# Editing a minibinder against a dTTP/UTP pyrophosphatase

The target was the dTTP/UTP pyrophosphatase from Moraxellaceae.

Target sequence: MIHNLTNHVVLASRSPRRRELLEQIGVVHGSVAAEINETRAPDESAVAYIERMVGQKAQAAFAVLQSMPAGVTLDGVDKLVITADTIGVLATGQVLQKPTDFADACAMWQAMSGNTHQVWTAVQVTRVGASNANAAMQIRYQQHAIVKTDVEFITLNHDDMAAYWATGEPQDKAGGYAIQGIGAAWVRAINGSYTNVVGLPLVETLALLRAADGLITR

Starting binder sequence: MTELEKKVLKLTEEEYKRDGGEGGDKMDFLFAMAHVLHENPDIKEEVTGEVKDKVVAKFLEENQ

Predicted complex (target, then binder):
């Protein structure tokens, strides 16, 4: 189904979950670094934060592509660069990021316990190309989408929180849990995109890829 | 291989794996090299097309 993309897809994320999601649906892709400072400003709204994150990640990936070694050409094959950022958002509007320690994780989980929170992912596709080996790389097209999904947790107890923390799974996850792992046992229901909760909303990502791929460049 | 070429190969292979690279993909290795050069401007000026070609050839040889 996705086999008809003419340009090369490049995932600018080190998330194994995002890589696996693309592989699952047969999207052949390369990988590029997009390292940035992901610190949220104290007064930054959740929307502003994830828009800034995917934009800055795209610029970081673009800077890497502009540093291609001498003699490397992208002529004739543009890159469709995917950047993404995923956060948990409580009903209060509080942004949930990676927990700093067990106490921070418990505070997040207690706020989600027996309640519904949202998972928000910003995904951006940036089309990058150059007309020949000596031409500067250019952004030819970019567009993003923000996808929001409701996630309902069961009521949690502290013993289960301590057991989950001890697994190590929550420590590098926004919101302190992973639905493709042990954290699935806490998720009662989802209303929206499952792949968004995993880390990359595939419906919207594919739509962005197709729009960027269909652009005729001169 | 020169010391520069060995250093570039090592740093690039490390970055390639951090980026999820598998199976000796040439373009992904080149993306990783671009990241290494971006983060190491002192090396970037010394990596000529010849240096790049030798490092890429060694990588591909190791991954046959």
């Amino acid at each position: 189904m996705i086999h008809n993309l003419t340009n090369h897809v490049v995932l600018a994320s080190r998330s194994p979950r995002r890589r696996e999601l693309l592989e699952q649906i047969g999207v052949v892709h390369g990988s590029v670094a997009a390292e940035i400072n992901e610190t949220r400003a104290p007064d930054e709204s959740a929307v502003a934060y994830i828009e800034r994150m995917v934009g800055q990640k795209a610029q970081a990936a673009f800077a890497v592509l502009q540093s291609m070694p001498a003699g490397v050409t992208l002529d004739g094959v543009d890159k469709l660069v995917i950047t993404a950022d995923t956060i948990g958002v409580l009903a209060t509007g509080q942004v949930l990021q990676k927990p700093t320690d067990f106490a921070d994780a418990c505070a997040m989980w207690q706020a989600m316990s027996g309640n519904t929170h949202q998972v928000w992912t910003a995904v951006q596709v940036t089309r990058v190309g150059a007309s020949n080996a000596n031409a500067a790389m250019q952004i030819r097209y970019q567009q993003h989408a923000i996808v929001k999904t409701d996630v309902e947790f069961i009521t949690l107890n502290h013993d289960d929180m301590a057991a989950y923390w001890a697994t190590g799974e929550p420590q590098d996850k926004a919101g302190g849990y992973a639905i493709q792992g042990i954290g699935a046992a806490w998720v009662r229901a989802i209303n929206g995109s499952y792949t968004n909760v995993v880390g990359l909303p595939l419906v919207e990502t594919l739509a962005l890829l197709r729009a960027a791929d269909g652009l005729i460049t001169r | 291989m020169t010391e520069l070429e060995k250093k570039v190969l090592k740093l690039t292979e490390e970055e390639y794996k951090r980026d999820g690279g598998e199976g000796g993909d040439k373009m992904d290795f080149l993306f990783a090299m671009a990241h290494v050069l971006h983060e190491n401007p002192d090396i970037k000026e010394e990596v000529t097309g010849e240096v790049k070609d030798k490092v890429v050839a060694k990588f591909l040889e190791e991954n046959q």

Nothing here was measured experimentally; all structures and binding effects are computational predictions.

## Round 1: D19->M, D28->K, A34->Y and H38->Y

In the starting binder, D19 formed a salt bridge with target R14, while D28 touched target G30 and hydrogen-bonded to the S31 backbone. Binder A34 lay against target V64, S67 and M68, and binder H38 against target A63. With all four replaced, predicted affinity decreased sharply. No reliable pose emerged, and no single edit could be blamed.

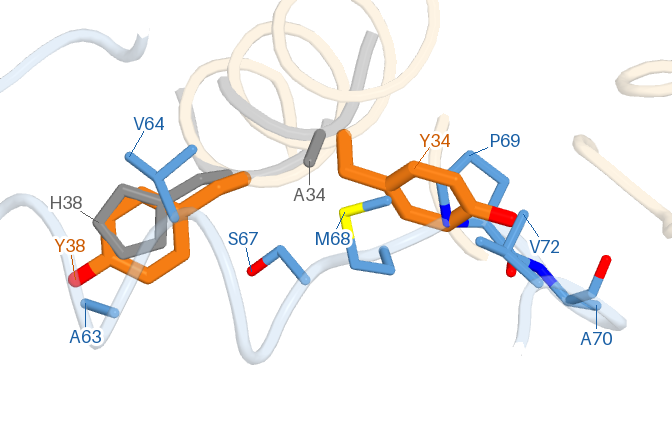
H38->Y and A34->Y laid onto the earlier pose near target A63, V64 and M68, with old side chains gray, new ones orange and target residues blue. Each close-up shows one of several predicted models, with close polar atoms joined by dashes; the text goes by what most predictions agree on, which may be fewer bonds.

## Round 2: R18->Q, D28->L, L30->Y and A34->F

Besides D28 and A34, this set replaced binder R18, which touched target R14 and paired with target E35, and binder L30, which touched target V72. Computed binding went down steeply, leaving no trustworthy pose. Crowding by the new rings was one possible cause.

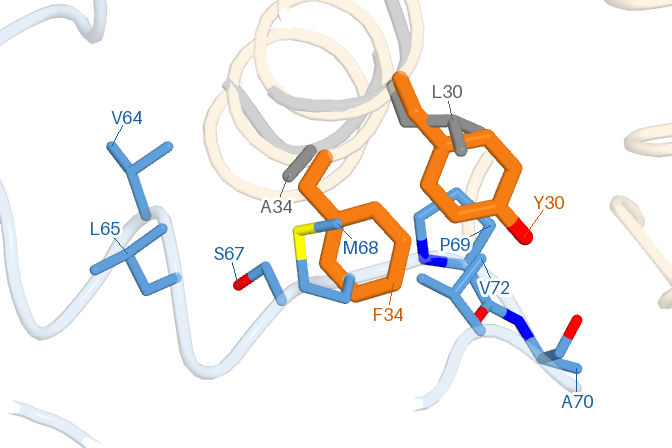
A34->F and L30->Y overlaid on the earlier pose near target V64, M68 and V72.

## Round 3: E15->D, G20->R, D28->T and F31->H

Binder E15 formed a salt bridge with target R14, G20 grazed target R19, and D28 met target G30 and S31. Binder F31 rested on target V10, L65, M68 and K79. The variant greatly underperformed in silico and could not be placed reliably. A polar histidine may have suited that largely nonpolar patch poorly, though its effect was not isolated.

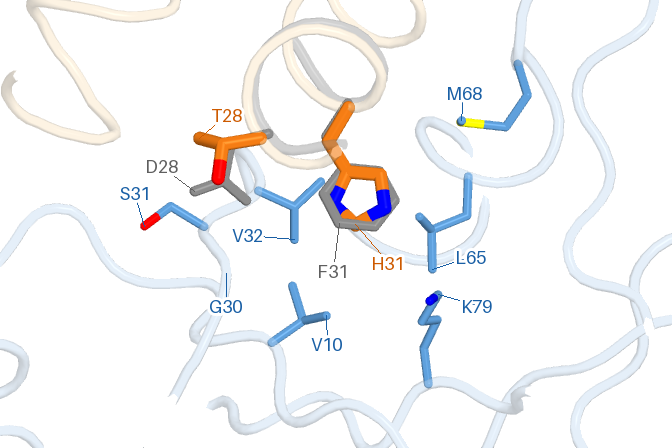
F31->H and D28->T overlaid on the earlier pose near target V10, S31 and L65.

## Round 4: D19->L

This edit put a nonpolar side chain in place of the binder aspartate paired with target R14. It was predicted to diminish binding greatly. No dependable pose resulted, suggesting that the starting interface relied on this charge pair.

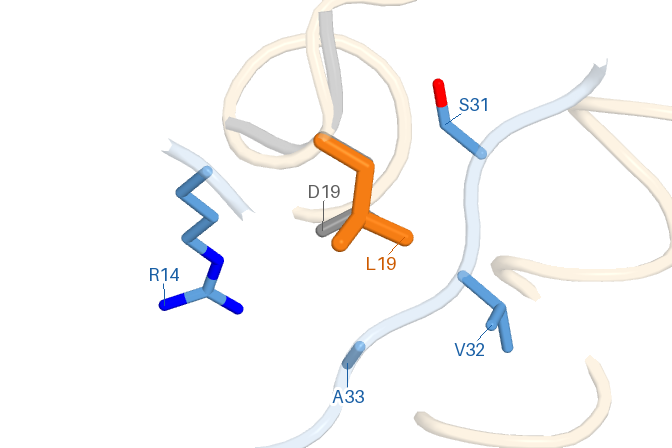
D19->L overlaid on the earlier pose near target R14, S31 and V32.

## Round 5: A34->Y

Binder A34, on the second helix, tucked its methyl group against target V64, S67 and M68. Tyrosine there was predicted to be very harmful. Its contacts were uncertain, but a large ring probably could not fit where the two proteins approached so closely.

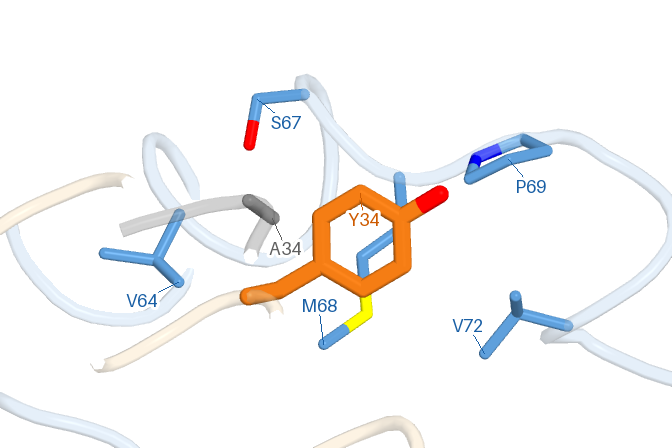
A34->Y with target V64, S67 and M68.

## Round 6: L30->M

Binder L30, which touched target V72, became the similarly sized methionine. Predicted affinity decreased greatly, and the binding mode was unresolved. Both residues are hydrophobic, so leucine's branched shape or lower flexibility may have mattered.

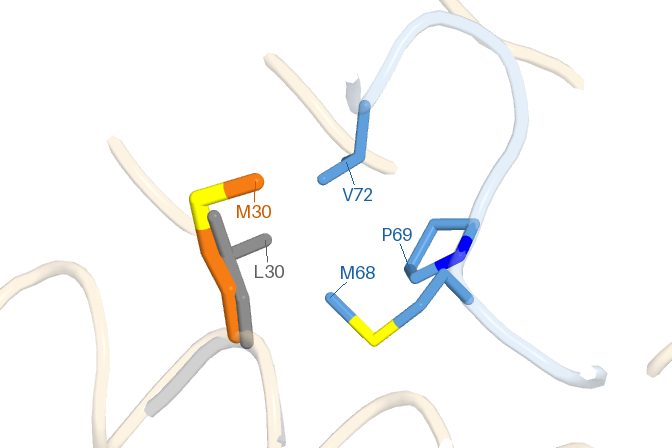
L30->M overlaid on the earlier pose near target M68, P69 and V72.

## Round 7: F31->I

Isoleucine replaced the binder ring that lay on target V10, L65, M68 and K79. Computed binding went down sharply, with no credible pose. Isoleucine branches next to the backbone, which may have suited the helix poorly or limited its reach into the patch.

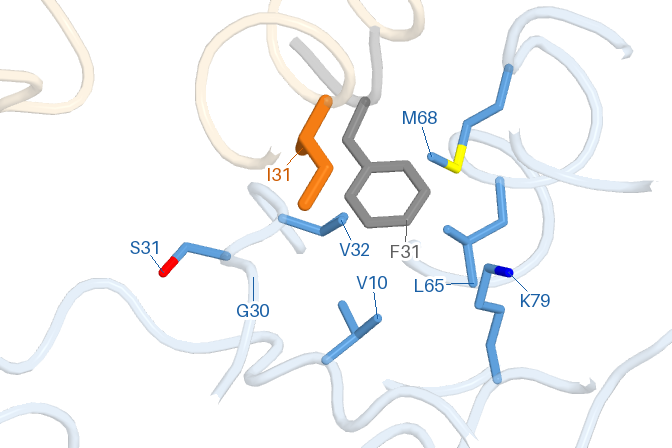
F31->I with target V10, L65, M68 and K79.

## Round 8: D19->K

This edit reversed the charge of binder D19, a partner of target R14. The variant underperformed in silico. It adopted a different pose, in which K19 hydrogen-bonded to the backbone of target A91. Trading attraction to the arginine for repulsion may have disfavored the original arrangement.

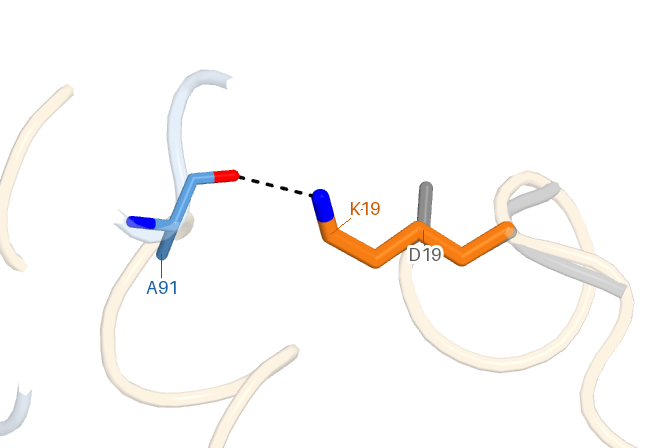
D19->K near target A91, with the old binder laid onto the new pose.

## Round 9: R18->S

Binder R18 lay against target R14, a like charge, and formed a salt bridge with target E35. Shortening it to serine was predicted to diminish binding. The pose was uncertain, but lost packing and pairing may have outweighed any relief from repulsion.

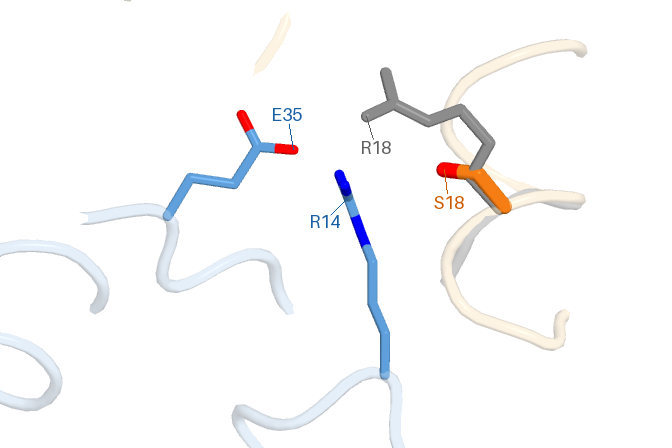
R18->S overlaid on the earlier pose near target R14 and E35.

## Round 10: T2->S, R18->S, D19->L and H38->W

Binder T2 had no lasting target contact, R18 and D19 both engaged target R14, and H38 touched target A63. The combination was predicted to be very harmful and gave no reliable pose. R18->S and D19->L had each fared poorly alone and plausibly contributed. The starting sequence remained the best design so far.

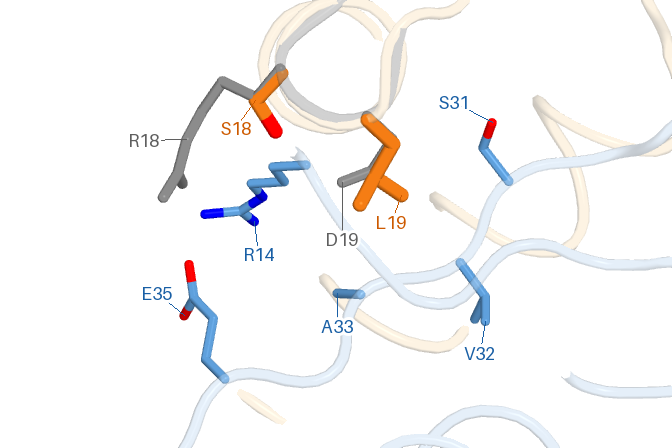
D19->L and R18->S overlaid on the earlier pose near target R14 and E35.

## Round 11: D28->Q

Binder D28, which touched target G30 and hydrogen-bonded to the S31 backbone, became glutamine. Predicted affinity increased greatly, and the edit was carried forward.

Q28 kept the hydrogen bond and also rested against target S31. Elsewhere, binder H38 took over from H35 in touching target V64, and binder A34 lost contact with target S67. A longer, neutral amide probably suited this site because it can bond to backbone without the cost of partly burying a charge.

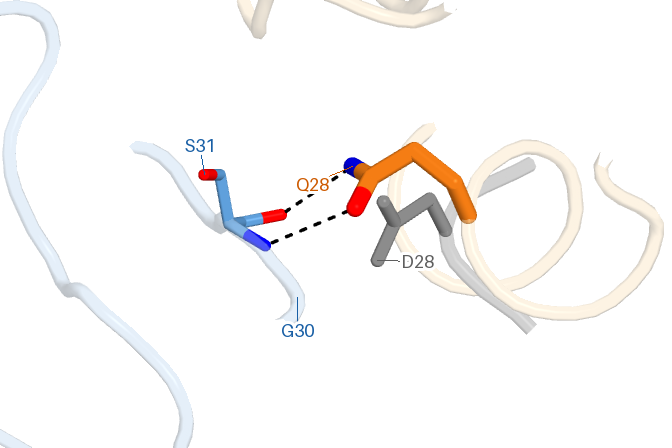
D28->Q with target G30 and S31.

## Round 12: E15->Y, R18->Y, K44->H and K52->Y

In the best design so far, E15 and R18 contacted target R14, K44 touched target S67, and K52 lay on target P69 and V72. With rings at all four positions, computed binding went down steeply. No convincing pose remained; added bulk or loss of the E15 salt bridge could have contributed.

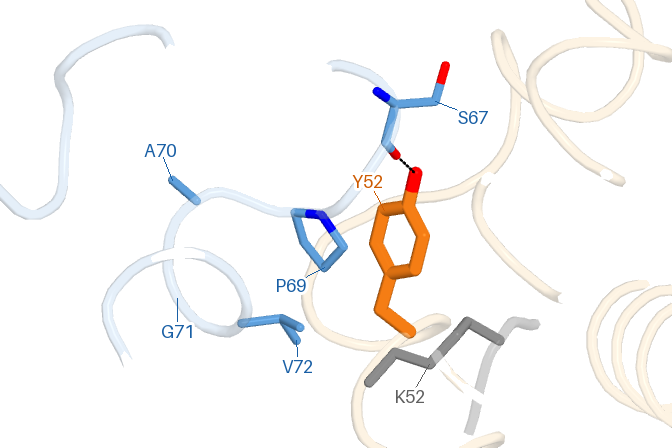
K52->Y with target P69, A70 and V72.

## Round 13: R18->E

Binder R18, still beside the like-charged target R14, became glutamate. Predicted affinity decreased. E18 did form a salt bridge with that arginine, so the contacts did not explain the result. With binder E15 and D19 already nearby, another acid may have concentrated too much negative charge.

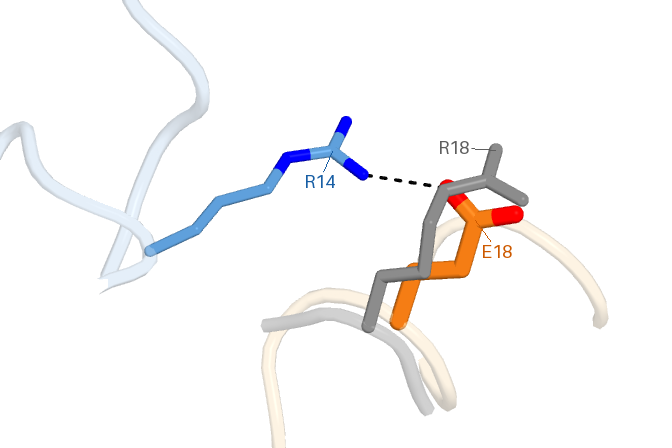
R18->E with target R14.

## Round 14: L30->F, H35->V, K44->Y and K52->I

Binder L30, H35 and K44 touched target V72, A33 and S67, respectively, while binder K52 met target P69 and V72. The variant underperformed in silico by a wide margin, and its placement was unclear. Position 30 had already been sensitive to change, but any of the edits could have been responsible.

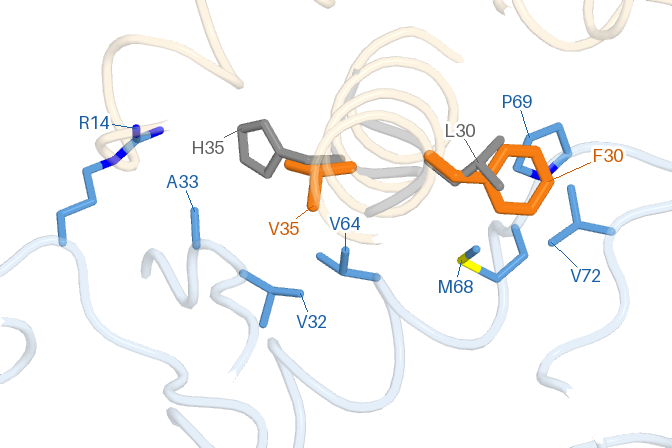
H35->V and L30->F overlaid on the earlier pose near target A33, V64 and V72.

## Round 15: A34->Y

This edit was repeated with Q28 present, where binder A34 touched target V64 and M68. It was again predicted to diminish binding greatly, without a dependable pose. The same result in two backgrounds strengthened the inference that space here was tight.

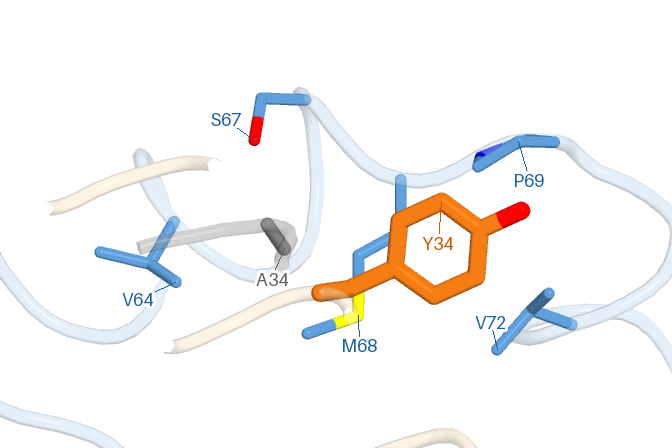
A34->Y with target V64, M68 and P69.

## Round 16: L37->E

Binder L37, lying against target P69, became glutamate. Computed binding went down sharply, and the complex could not be modelled reliably. Proline's nonpolar ring offers a carboxylate nothing in exchange for lost water, which likely made this a poor match.

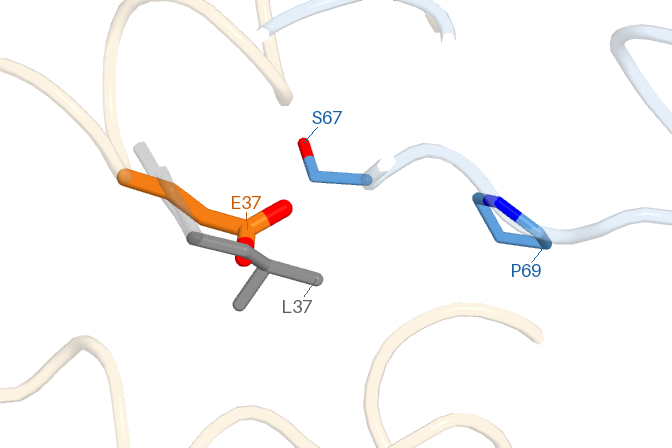
L37->E with target S67 and P69.

## Round 17: G49->K

G49, on the binder's fourth helix, only brushed target A70. Lysine there was predicted to boost binding and joined Q28 in the best design so far. K49 lay along target A70 and G71, suggesting that its long side chain reached loop surface that glycine could not. Replacing glycine may also have steadied the helix.

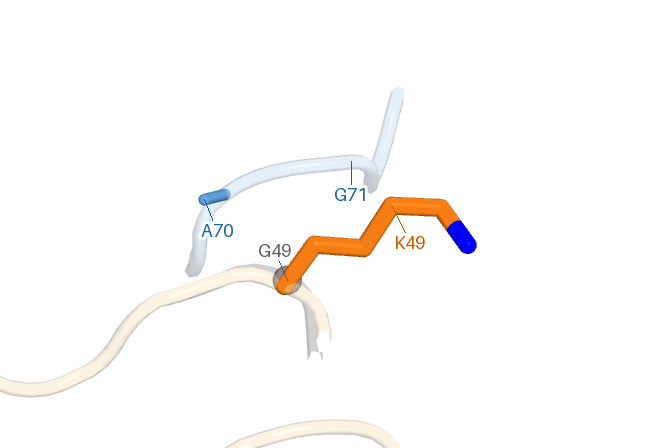
G49->K with target A70 and G71.

## Round 18: D19->L, F31->L, H35->Q and K52->V

Binder D19 paired with target R14, and F31 now contacted target V10, G30, V32, L65 and M68. Binder H35 touched target A33, and K52 touched target P69 and V72. Predicted affinity increased greatly, and all four edits were kept.

L19 exchanged the salt bridge for packing against target S31 and V32, while L31 retained target V10, G30 and V32. Q35 touched target A33 and V64 and hydrogen-bonded to the A33 backbone. V52 added target M68 to its position's contacts. Binder M33 and L37 also gained target M68, and binder L30 shifted from target V72 to L74. Binder M33 lost target P69, and R18 stopped packing against target R14.

No edit could be credited individually. D19->L had been predicted to be very harmful alone, so its effect probably depended on its neighbors, which may have let nonpolar packing stand in for the charge pair.

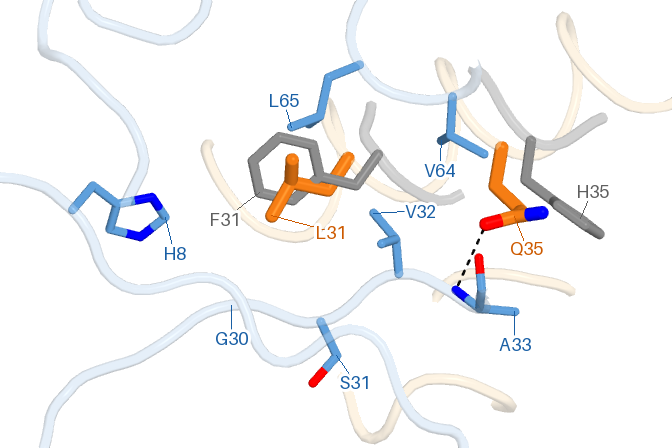
F31->L and H35->Q with target G30, V32, A33 and V64.

## What the predictions favored

The best design overall came from round 18 and far outperformed the start in silico, with a confidently modelled interface. It carried D19->L, D28->Q, F31->L, H35->Q, G49->K and K52->V.

Final sequence: MTELEKKVLKLTEEEYKRLGGEGGDKMQFLLAMAQVLHENPDIKEEVTKEVVDKVVAKFLEENQ

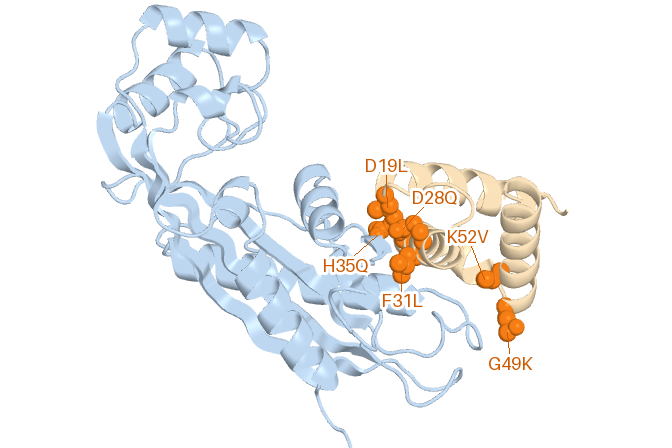
The final complex, with the target pale blue, the binder pale orange and side chains that differ from the start as orange spheres.

The binder's second helix carried most of the interface. The predictions favored neutral glutamine at 28, bonded to the backbone of target S31, and a small alanine at 34 against target V64 and M68. They also favored leucines at 30 and 37, which ended against target L74 and M68, and lysine at 49, reaching the target loop at G71 and V72.

Binder L19, L31, Q35 and V52 were favored as a set, supplying nonpolar packing around target V32 and M68 and a hydrogen bond to the target A33 backbone. Beside target R14, binder E15 kept its salt bridge, and arginine at 18 was preferred to serine or glutamate.

The predictions argued against bulk at binder position 34, an acid at 37, methionine at 30, isoleucine at 31, and replacing D19 with leucine or lysine in isolation.